The surface this binder covers is built mostly from helices, with a few loop residues alongside, and it mixes charged side chains with hydrophobic ones. It belongs to a DUF6624 domain-containing protein from Streptomycetaceae, and the binder is a nanobody with three variable loops, CDR1 to CDR3. Every structure here, and every gain, loss or tie, is a computed estimate rather than a measurement.

Target sequence: MADHVDEGLRTELLARMDRDQQAREALGPAATDEEWARVNAVDADNTPWIMTVIAARGWPGRSLVGDDGATAAWLLVQHAPLEAQLTALPLLASAVAVGDAAFRDFAWLLDRIRMRQQLPQVFGSQFTRDRPSDPWQVYPMEKPEAAVDALRAAIGVDRVDTTRGILNPGT

Starting nanobody: DVQLVESGGGVVQPGGSLRLSCVASGYPLSRFDMGWYRQAPGKEREKVAHIFTGGSAYYADSAKGRFTISRDESKNTVYLQMNSLRPEDTAAYYCRASLLGYALFYWGQGTLVTVSS

Structure prediction before any mutation:
């Protein structure tokens, strides 16, 4: 029997996601060291908390924390240090395999890990730029973009070009 | 570029209802997590509701049971249905779009809601 949704855990995940997003939203186009220090402090507070949850409960999937709580859990891990991401990845993968987490969340985490390991990404989810004035570029991919788009379509995600357009508005 | 324009604010009596609209242009709103925020005079902006790209919705405790966020993709519009309004709901209401995982945010200009007898 699946457990009931843990509303307390779900609420805390959503509150922590809000703090994560507020700190990132406060970054200006030429973000200051102080603004980045706030983001780093939020991440440093969130990381041990989410990893304690994962250690105690496994991956906080849809069955435990609802669809929105599961998205929040992914976001906190997406912004965690590499070692935490590596610990969480197989647990997220197992949750996806049984329908308890979104394949998109696994794809984004895998790509983030690969980028941080200086390996080409699989799903084209990560973008980088050298300077704030540069357009965002998709981080190097293992396969040509058309093949990556086929993988993205298989997991219900838009083409790479859609994300590129959103990140680089204007013509 | 994404542009958000709110409408539907106004003056209502306590217990009344209003429906706020946020029309998006530039990209389909289905690509974004969408939210409604409010800022009362002298207070900080606070989240009221949001709807994820997958369709699930979240509500602040102050809004639960009274407010409903929804969207109509054919009109590229997100709504906030506000029922059983109270004086403490008086605020400027703002629509927000975010591309989760990319730290990308867009705001509308706001629409004023006043709840008074």
């Amino acid at each position: 029997m699946a457990d009931h949704v843990d509303e307390g855990l779900r609420t805390e995940l959503l509150a922590r996601m809000d703090r994560d997003q507020q700190a990132r939203e406060a970054l200006g186009p030429a973000a200051t060291d102080e603004e980045w220090a706030r983001v780093n402090a939020v991440d440093a507070d969130n990381t041990p908390w989410i990893m304690t949850v994962i250690a105690a409960r496994g991956w906080p999937g849809r069955s435990l924390v609802g669809d929105d709580g599961a998205t929040a859990a992914w976001l906190l891990v997406q912004h965690a240090p590499l070692e935490a991401q590596l610990t969480a990845l197989p647990l997220l993968a197992s949750a996806v395999a049984v329908g308890d987490a979104a394949f998109r969340d696994f794809a984004w985490l895998l790509d983030r890990i690969r980028m941080r390991q200086q390996l080409p990404q699989v799903f084209g989810s990560q973008f980088t730029r050298d300077r704030p004035s540069d357009p965002w570029q998709v981080y190097p991919m293992e396969k040509p973009e058309a093949a990556v788009d086929a993988l993205r379509a298989a997991i219900g995600v838009d083409r790479v070009d859609t994300t590129r357009g959103i990140l680089n508005p204007g013509t | 570029d994404v542009q958000l324009v709110e409408s539907g604010g106004g003056v209502v009596q306590p217990g009344g209802s209003l429906r706020l609209s946020c029309v998006a242009s530039g990209y389909p709103l289905s690509r974004f997590d969408m939210g409604w925020y409010r800022q009362a005079p002298g207070k900080e902006r606070e989240k009221v509701a949001h709807i994820f790209t997958g369709g699930s919705a979240y509500y602040a405790d102050s809004a639960k049971g009274r407010f409903t966020i929804s969207r109509d993709e054919s009109k590229n519009t997100v709504y906030l249905q506000m029922n059983s309004l109270r004086p403490e709901d008086t605020a400027a209401y703002y629509c927000r779009a975010s591309l989760l995982g990319y730290a990308l945010f867009y705001w509308g200009q706001g629409t004023l809601v006043t709840v008074s007898s």

Residues are numbered sequentially along each chain, without an antibody numbering scheme. Each design makes one swap in the nanobody and is compared with the current lead, which at first is the starting sequence.

Would the nanobody bind better or worse after Phe105 to His? Far worse, the prediction says. Phe105, in CDR3, rests against the target's Gln21 and Glu25. Histidine keeps a flat ring but is smaller and more polar, so it may cover these side chains less well. No reliable pose emerges to check that idea, and the swap is dropped.

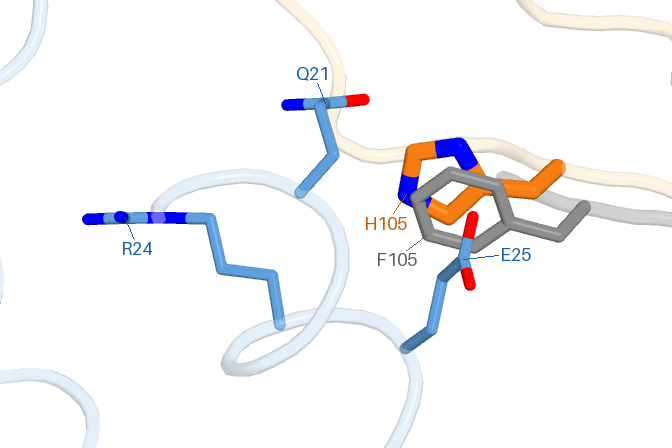
Phe105 to His near the target's Gln21, Arg24 and Glu25, with the old side chain gray, the new one orange and target residues blue. The close-ups each come from a single predicted structure, whose polar contacts are dashed; the text follows the consensus of the predictions, so the two can differ.

What is the net effect of changing Gly101 to Asn? A large predicted loss in binding. This CDR3 glycine only grazes the target's Trp74, Leu75 and Arg112, whereas asparagine hydrogen bonds to Gln78 and Arg112 and touches Trp108. But its neighbours pay: the binder's Leu100 loses its backbone hydrogen bond to the target's Arg104, and Tyr102 loses its bond to Trp108. The binder's Tyr27 also lets go of the backbone of the target's Ile166. Fitting a side chain here seems to disturb the loop, so glycine stays.

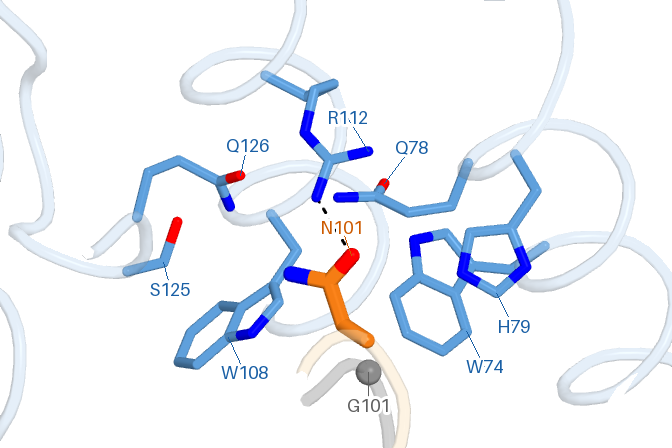
Gly101 to Asn, with target residues including Trp74, Gln78, Trp108 and Arg112.

Does Arg31 to Lys leave the nanobody binding better or worse than the current lead? Neither; predicted binding is about equal. Arg31, in CDR1, forms a salt bridge with the target's Asp158. Lysine keeps the positive charge and the bridge, and also touches the target's Ile166. The two appear interchangeable here, and the lead keeps arginine.

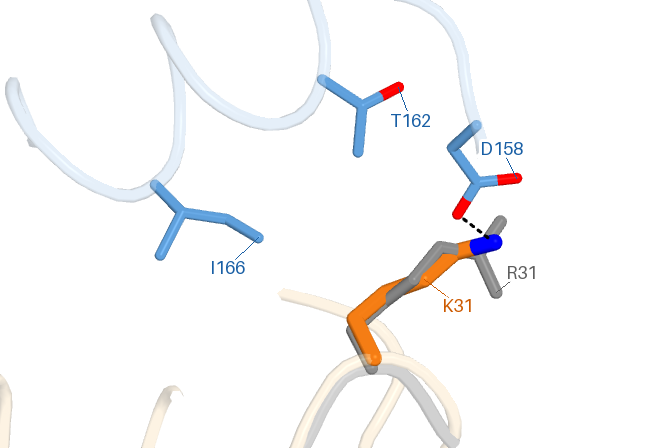
Arg31 to Lys beside the target's Asp158, Thr162 and Ile166.

How does Leu104 to Val rate: better binder, worse binder or equivalent? Equivalent, by computation. Leu104, in CDR3, leans on the target's Ile166, and the shorter valine meets Leu167 instead. One hydrophobic contact replaces another, which probably explains the tie. Small additions elsewhere, including contact between the binder's Tyr27 and the target's Thr162, do not tip the balance, and leucine remains.

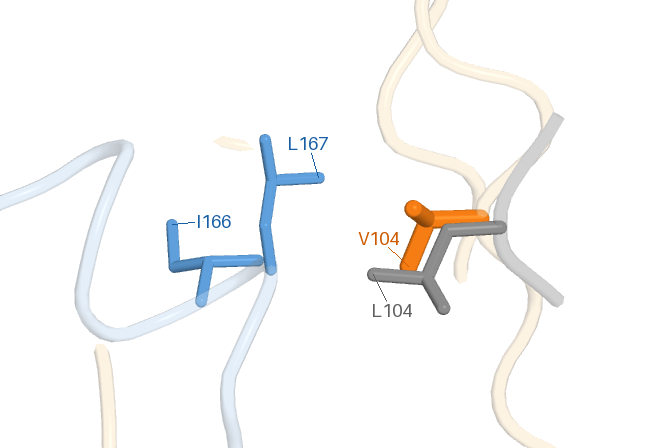
Leu104 to Val beside the target's Ile166 and Leu167.

Is binding gained or reduced with Leu100 to Asn? Sharply reduced, in the model. Leu100, in CDR3, nestles against the target's Trp74 and Leu75 while its backbone hydrogen bonds to Arg104. Asparagine is similar in size, but its polar amide is a poor partner for those greasy side chains. That is the likely cause, although this design has no trustworthy pose to inspect. Leucine is kept.

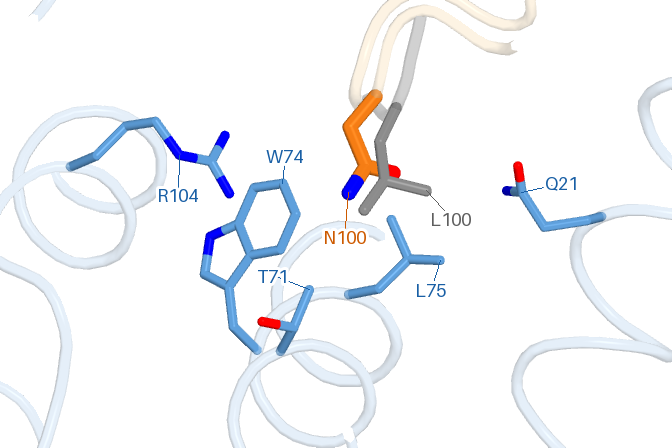
Leu100 to Asn, with target residues including Trp74, Leu75 and Arg104.

Would the nanobody bind better or worse after Phe105 to Leu? Much worse, according to the prediction, and the complex cannot be placed with confidence. Leucine is hydrophobic, yet it fails to stand in for phenylalanine against the target's Gln21 and Glu25. Taken with the histidine result, this suggests that the site needs a broad, flat, nonpolar face, and that neither greasiness nor a ring is enough alone. Phe105 stays.

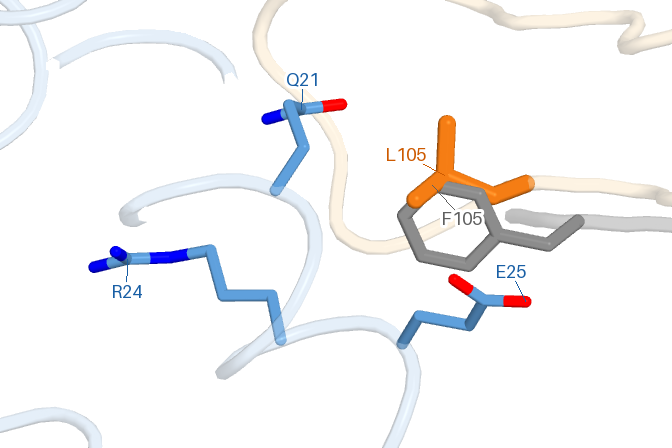
Phe105 to Leu near the target's Gln21, Arg24 and Glu25.

What is the net effect of turning Tyr58 into Arg? No net effect is predicted. Tyr58, in CDR2, lies against the target's Leu14. Arginine keeps that contact and adds a salt bridge with the target's Glu7, but it also brings its positive charge close to the target's Arg10. Attraction and repulsion may roughly cancel, and the lead is unchanged.

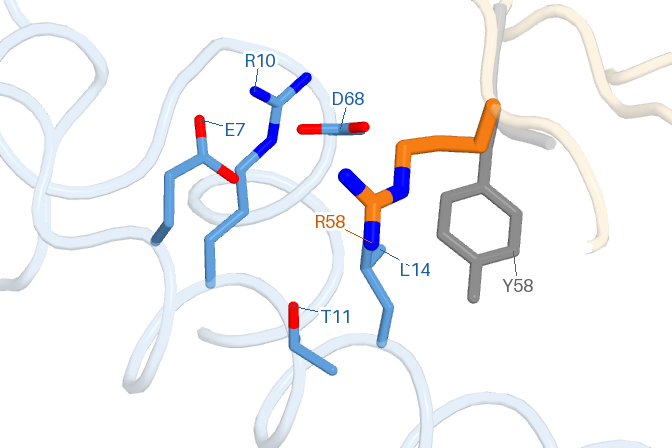
Tyr58 to Arg, with target residues including Glu7, Arg10 and Leu14.

Does Tyr102 to Met leave the nanobody binding better or worse? Far worse, as modelled. Tyr102, in CDR3, sits among the target's Trp108, Ser125, Thr163 and Leu167, and hydrogen bonds to Trp108 and the backbone of Ser125. Flexible methionine has neither the ring nor the hydroxyl, so it probably cannot anchor the loop in the same way. The design yields no dependable pose and is set aside.

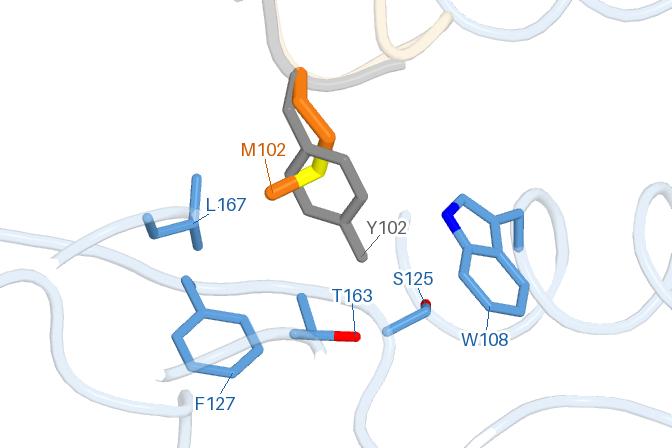
Tyr102 to Met among the target's Trp108, Ser125, Phe127, Thr163 and Leu167.

How does Arg31 to Tyr rate: better, worse or equivalent? A better binder, by prediction. The salt bridge to the target's Asp158 gives way to a hydrogen bond with the same residue, and the tyrosine also lies against Thr162 and Ile166. Elsewhere the binder's Phe52 reaches the target's Leu14, while its Tyr27 loses some contact with Gly165. Since lysine only tied, the gain plausibly comes from a ring that covers more surface while still satisfying the aspartate. This design becomes the current lead.

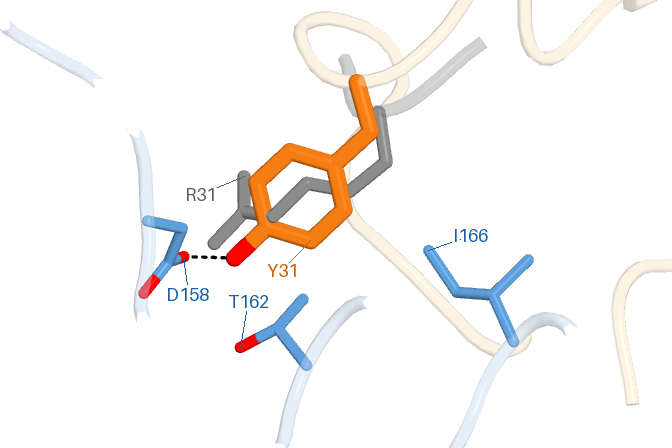
Arg31 to Tyr beside the target's Asp158, Thr162 and Ile166.

Is binding gained or reduced with Gly54 to Ser? Gained, the computation indicates. Both the glycine and the serine at this CDR2 position merely brush the target's Asp67, so the contacts do not explain the result. Serine might steady the loop, but that is a guess. It joins Tyr31 in the current lead.

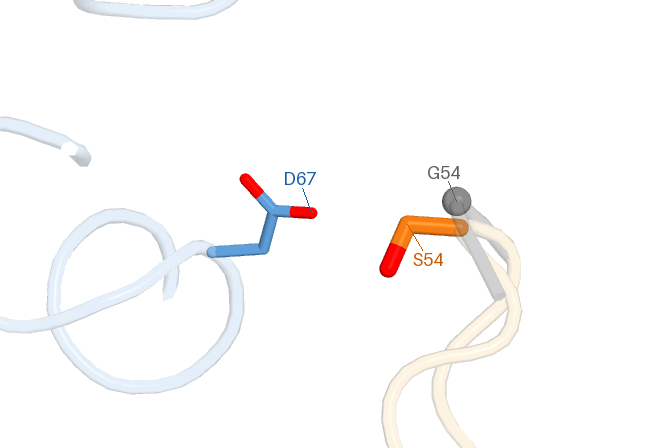
Gly54 to Ser near the target's Asp67.

Would the nanobody bind better or worse after Ser54 to Glu? Worse, in the model. Where serine is small and neutral, glutamate sets a negative charge close to the target's Asp67, and repulsion is the likely cost. The binder's Phe52 also slips away from the target's Leu14. Ser54 is retained.

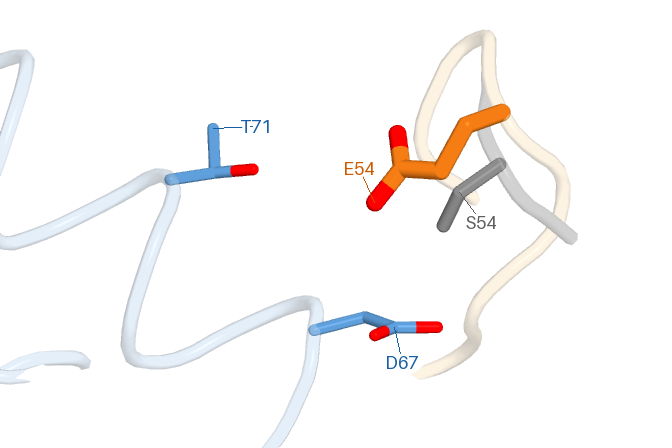
Ser54 to Glu near the target's Asp67 and Thr71.

What is the net effect of Tyr102 to Met now that the lead carries Tyr31 and Ser54? A large loss in predicted binding. This time there is a pose to read: of tyrosine's partners on the target, methionine keeps only Leu167, and the hydrogen bonds to Trp108 and Ser125 are gone. The binder's Leu100 and Tyr27 also lose hydrogen bonds, to the target's Arg104 and Ile166 respectively. Tyrosine seems to help position the wider interface, and it stays.

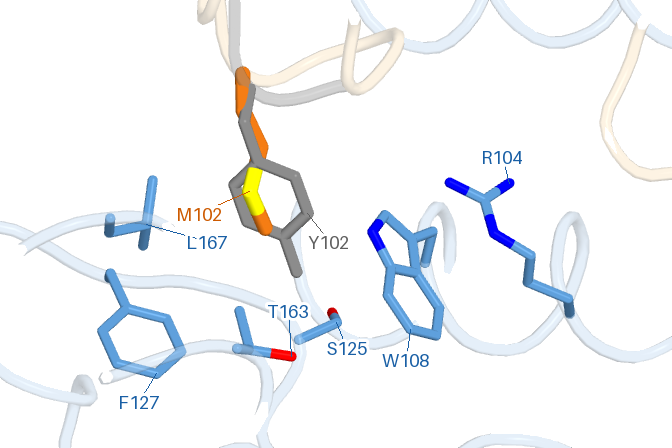
Tyr102 to Met, with target residues including Arg104, Trp108, Ser125 and Leu167.

Does Gly101 to Ala leave the nanobody binding better or worse than the current lead? Worse, by the estimate. The added methyl group touches the target's Trp74, but the binder's Leu100 loses its own contact with that tryptophan, along with its backbone bond to the target's Arg104. Asparagine broke the same bond, so the loop probably needs glycine's lack of bulk or its backbone freedom. The swap is not kept.

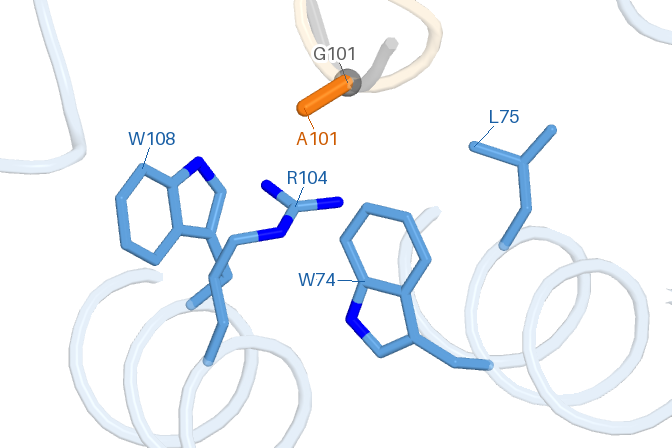
Gly101 to Ala near the target's Trp74, Leu75, Arg104 and Trp108.

How does Tyr102 to Lys rate: better, worse or equivalent? A far worse binder, computationally, with no convincing pose. Lysine can donate hydrogen bonds, but it offers a thin, charged chain where tyrosine sets a ring against the target's Trp108 and Leu167. As with methionine, losing the ring and its precisely held hydroxyl is the probable reason. The lead keeps Tyr102.

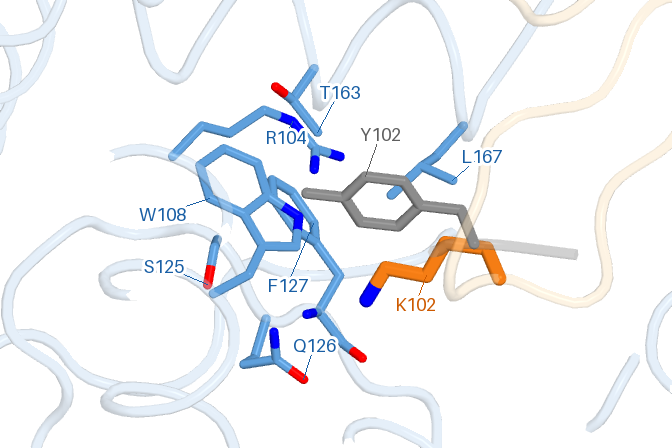
Tyr102 to Lys, with target residues including Arg104, Trp108, Ser125 and Leu167.

Is binding gained or reduced with Tyr58 to Gly? Gained, the model predicts. Tyrosine's contact with the target's Leu14 disappears, and glycine only skims Arg10 and Asp68. However, the binder's His50 now meets the target's Leu14 and hydrogen bonds to Asp68, while its Tyr106 gives up a hydrogen bond to the backbone of the target's Ile166. Removing bulk may let CDR2 settle closer, which would fit the tie seen with the equally large arginine. Gly58 is carried into the current lead.

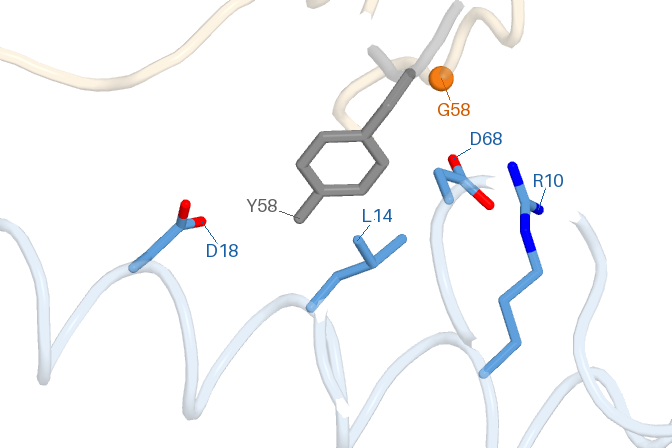
Tyr58 to Gly near the target's Arg10, Leu14, Asp18 and Asp68.

Would the nanobody bind better or worse after Phe32 to Arg? Far worse, the prediction says. Phe32, in CDR1, presses against the target's Ile166, which arginine hardly reaches. The binder's Tyr27 loses its hydrogen bond to that isoleucine's backbone, and its Leu100 parts from the target's Leu75. A charged side chain seems ill suited to this hydrophobic cluster, so phenylalanine remains.

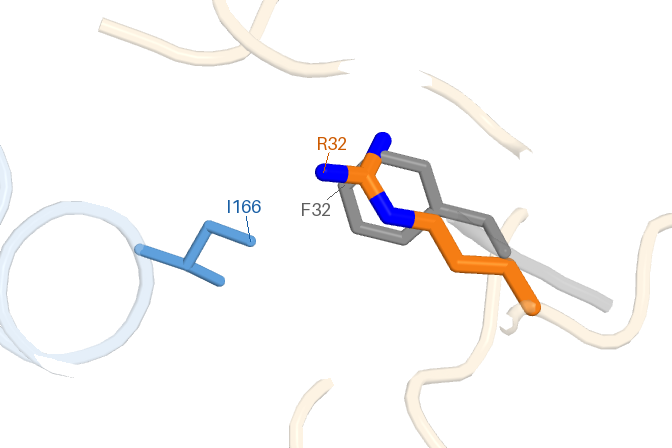
Phe32 to Arg beside the target's Ile166.

The best design overall carries Arg31 to Tyr, Gly54 to Ser and Tyr58 to Gly. It is predicted to bind far better than the starting nanobody, and its interface is modelled with confidence.

Final nanobody: DVQLVESGGGVVQPGGSLRLSCVASGYPLSYFDMGWYRQAPGKEREKVAHIFTSGSAGYADSAKGRFTISRDESKNTVYLQMNSLRPEDTAAYYCRASLLGYALFYWGQGTLVTVSS

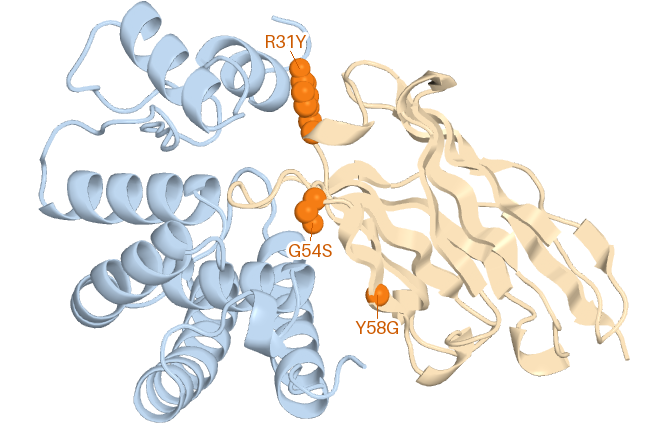
The whole final complex, with the target pale blue, the nanobody pale orange and the side chains that differ from the start as orange spheres.

What does this target want from a binder? The predictions favor an intact CDR3 core: hydrophobic Leu100 against the target's Trp74 and Leu75, glycine at 101, Tyr102 bonding to the target's Trp108 and Ser125, and Phe105 across the target's Gln21 and Glu25. Binder position 104 is more forgiving, accepting leucine or valine. The salt bridges from the binder's Lys47 and Arg96 to the target's Asp18 and Glu25 are present in both the starting and final models, but are untested.

In CDR1, the predictions favor aromatic side chains, with Phe32 on the target's Ile166 and Tyr31 combining surface contact with a hydrogen bond to the target's Asp158. In CDR2 they favor small, neutral residues, serine at 54 and glycine at 58, with the binder's His50 and Phe52 covering the target's Leu14 and Asp68.

The changes they disfavor are a polar residue at binder position 100, added bulk at 101, loss of the ring at 102, a smaller side chain at 105, a positive charge at 32 and a negative one beside the target's Asp67. Here, a swap's new contacts are best judged alongside what its neighbours gain or lose.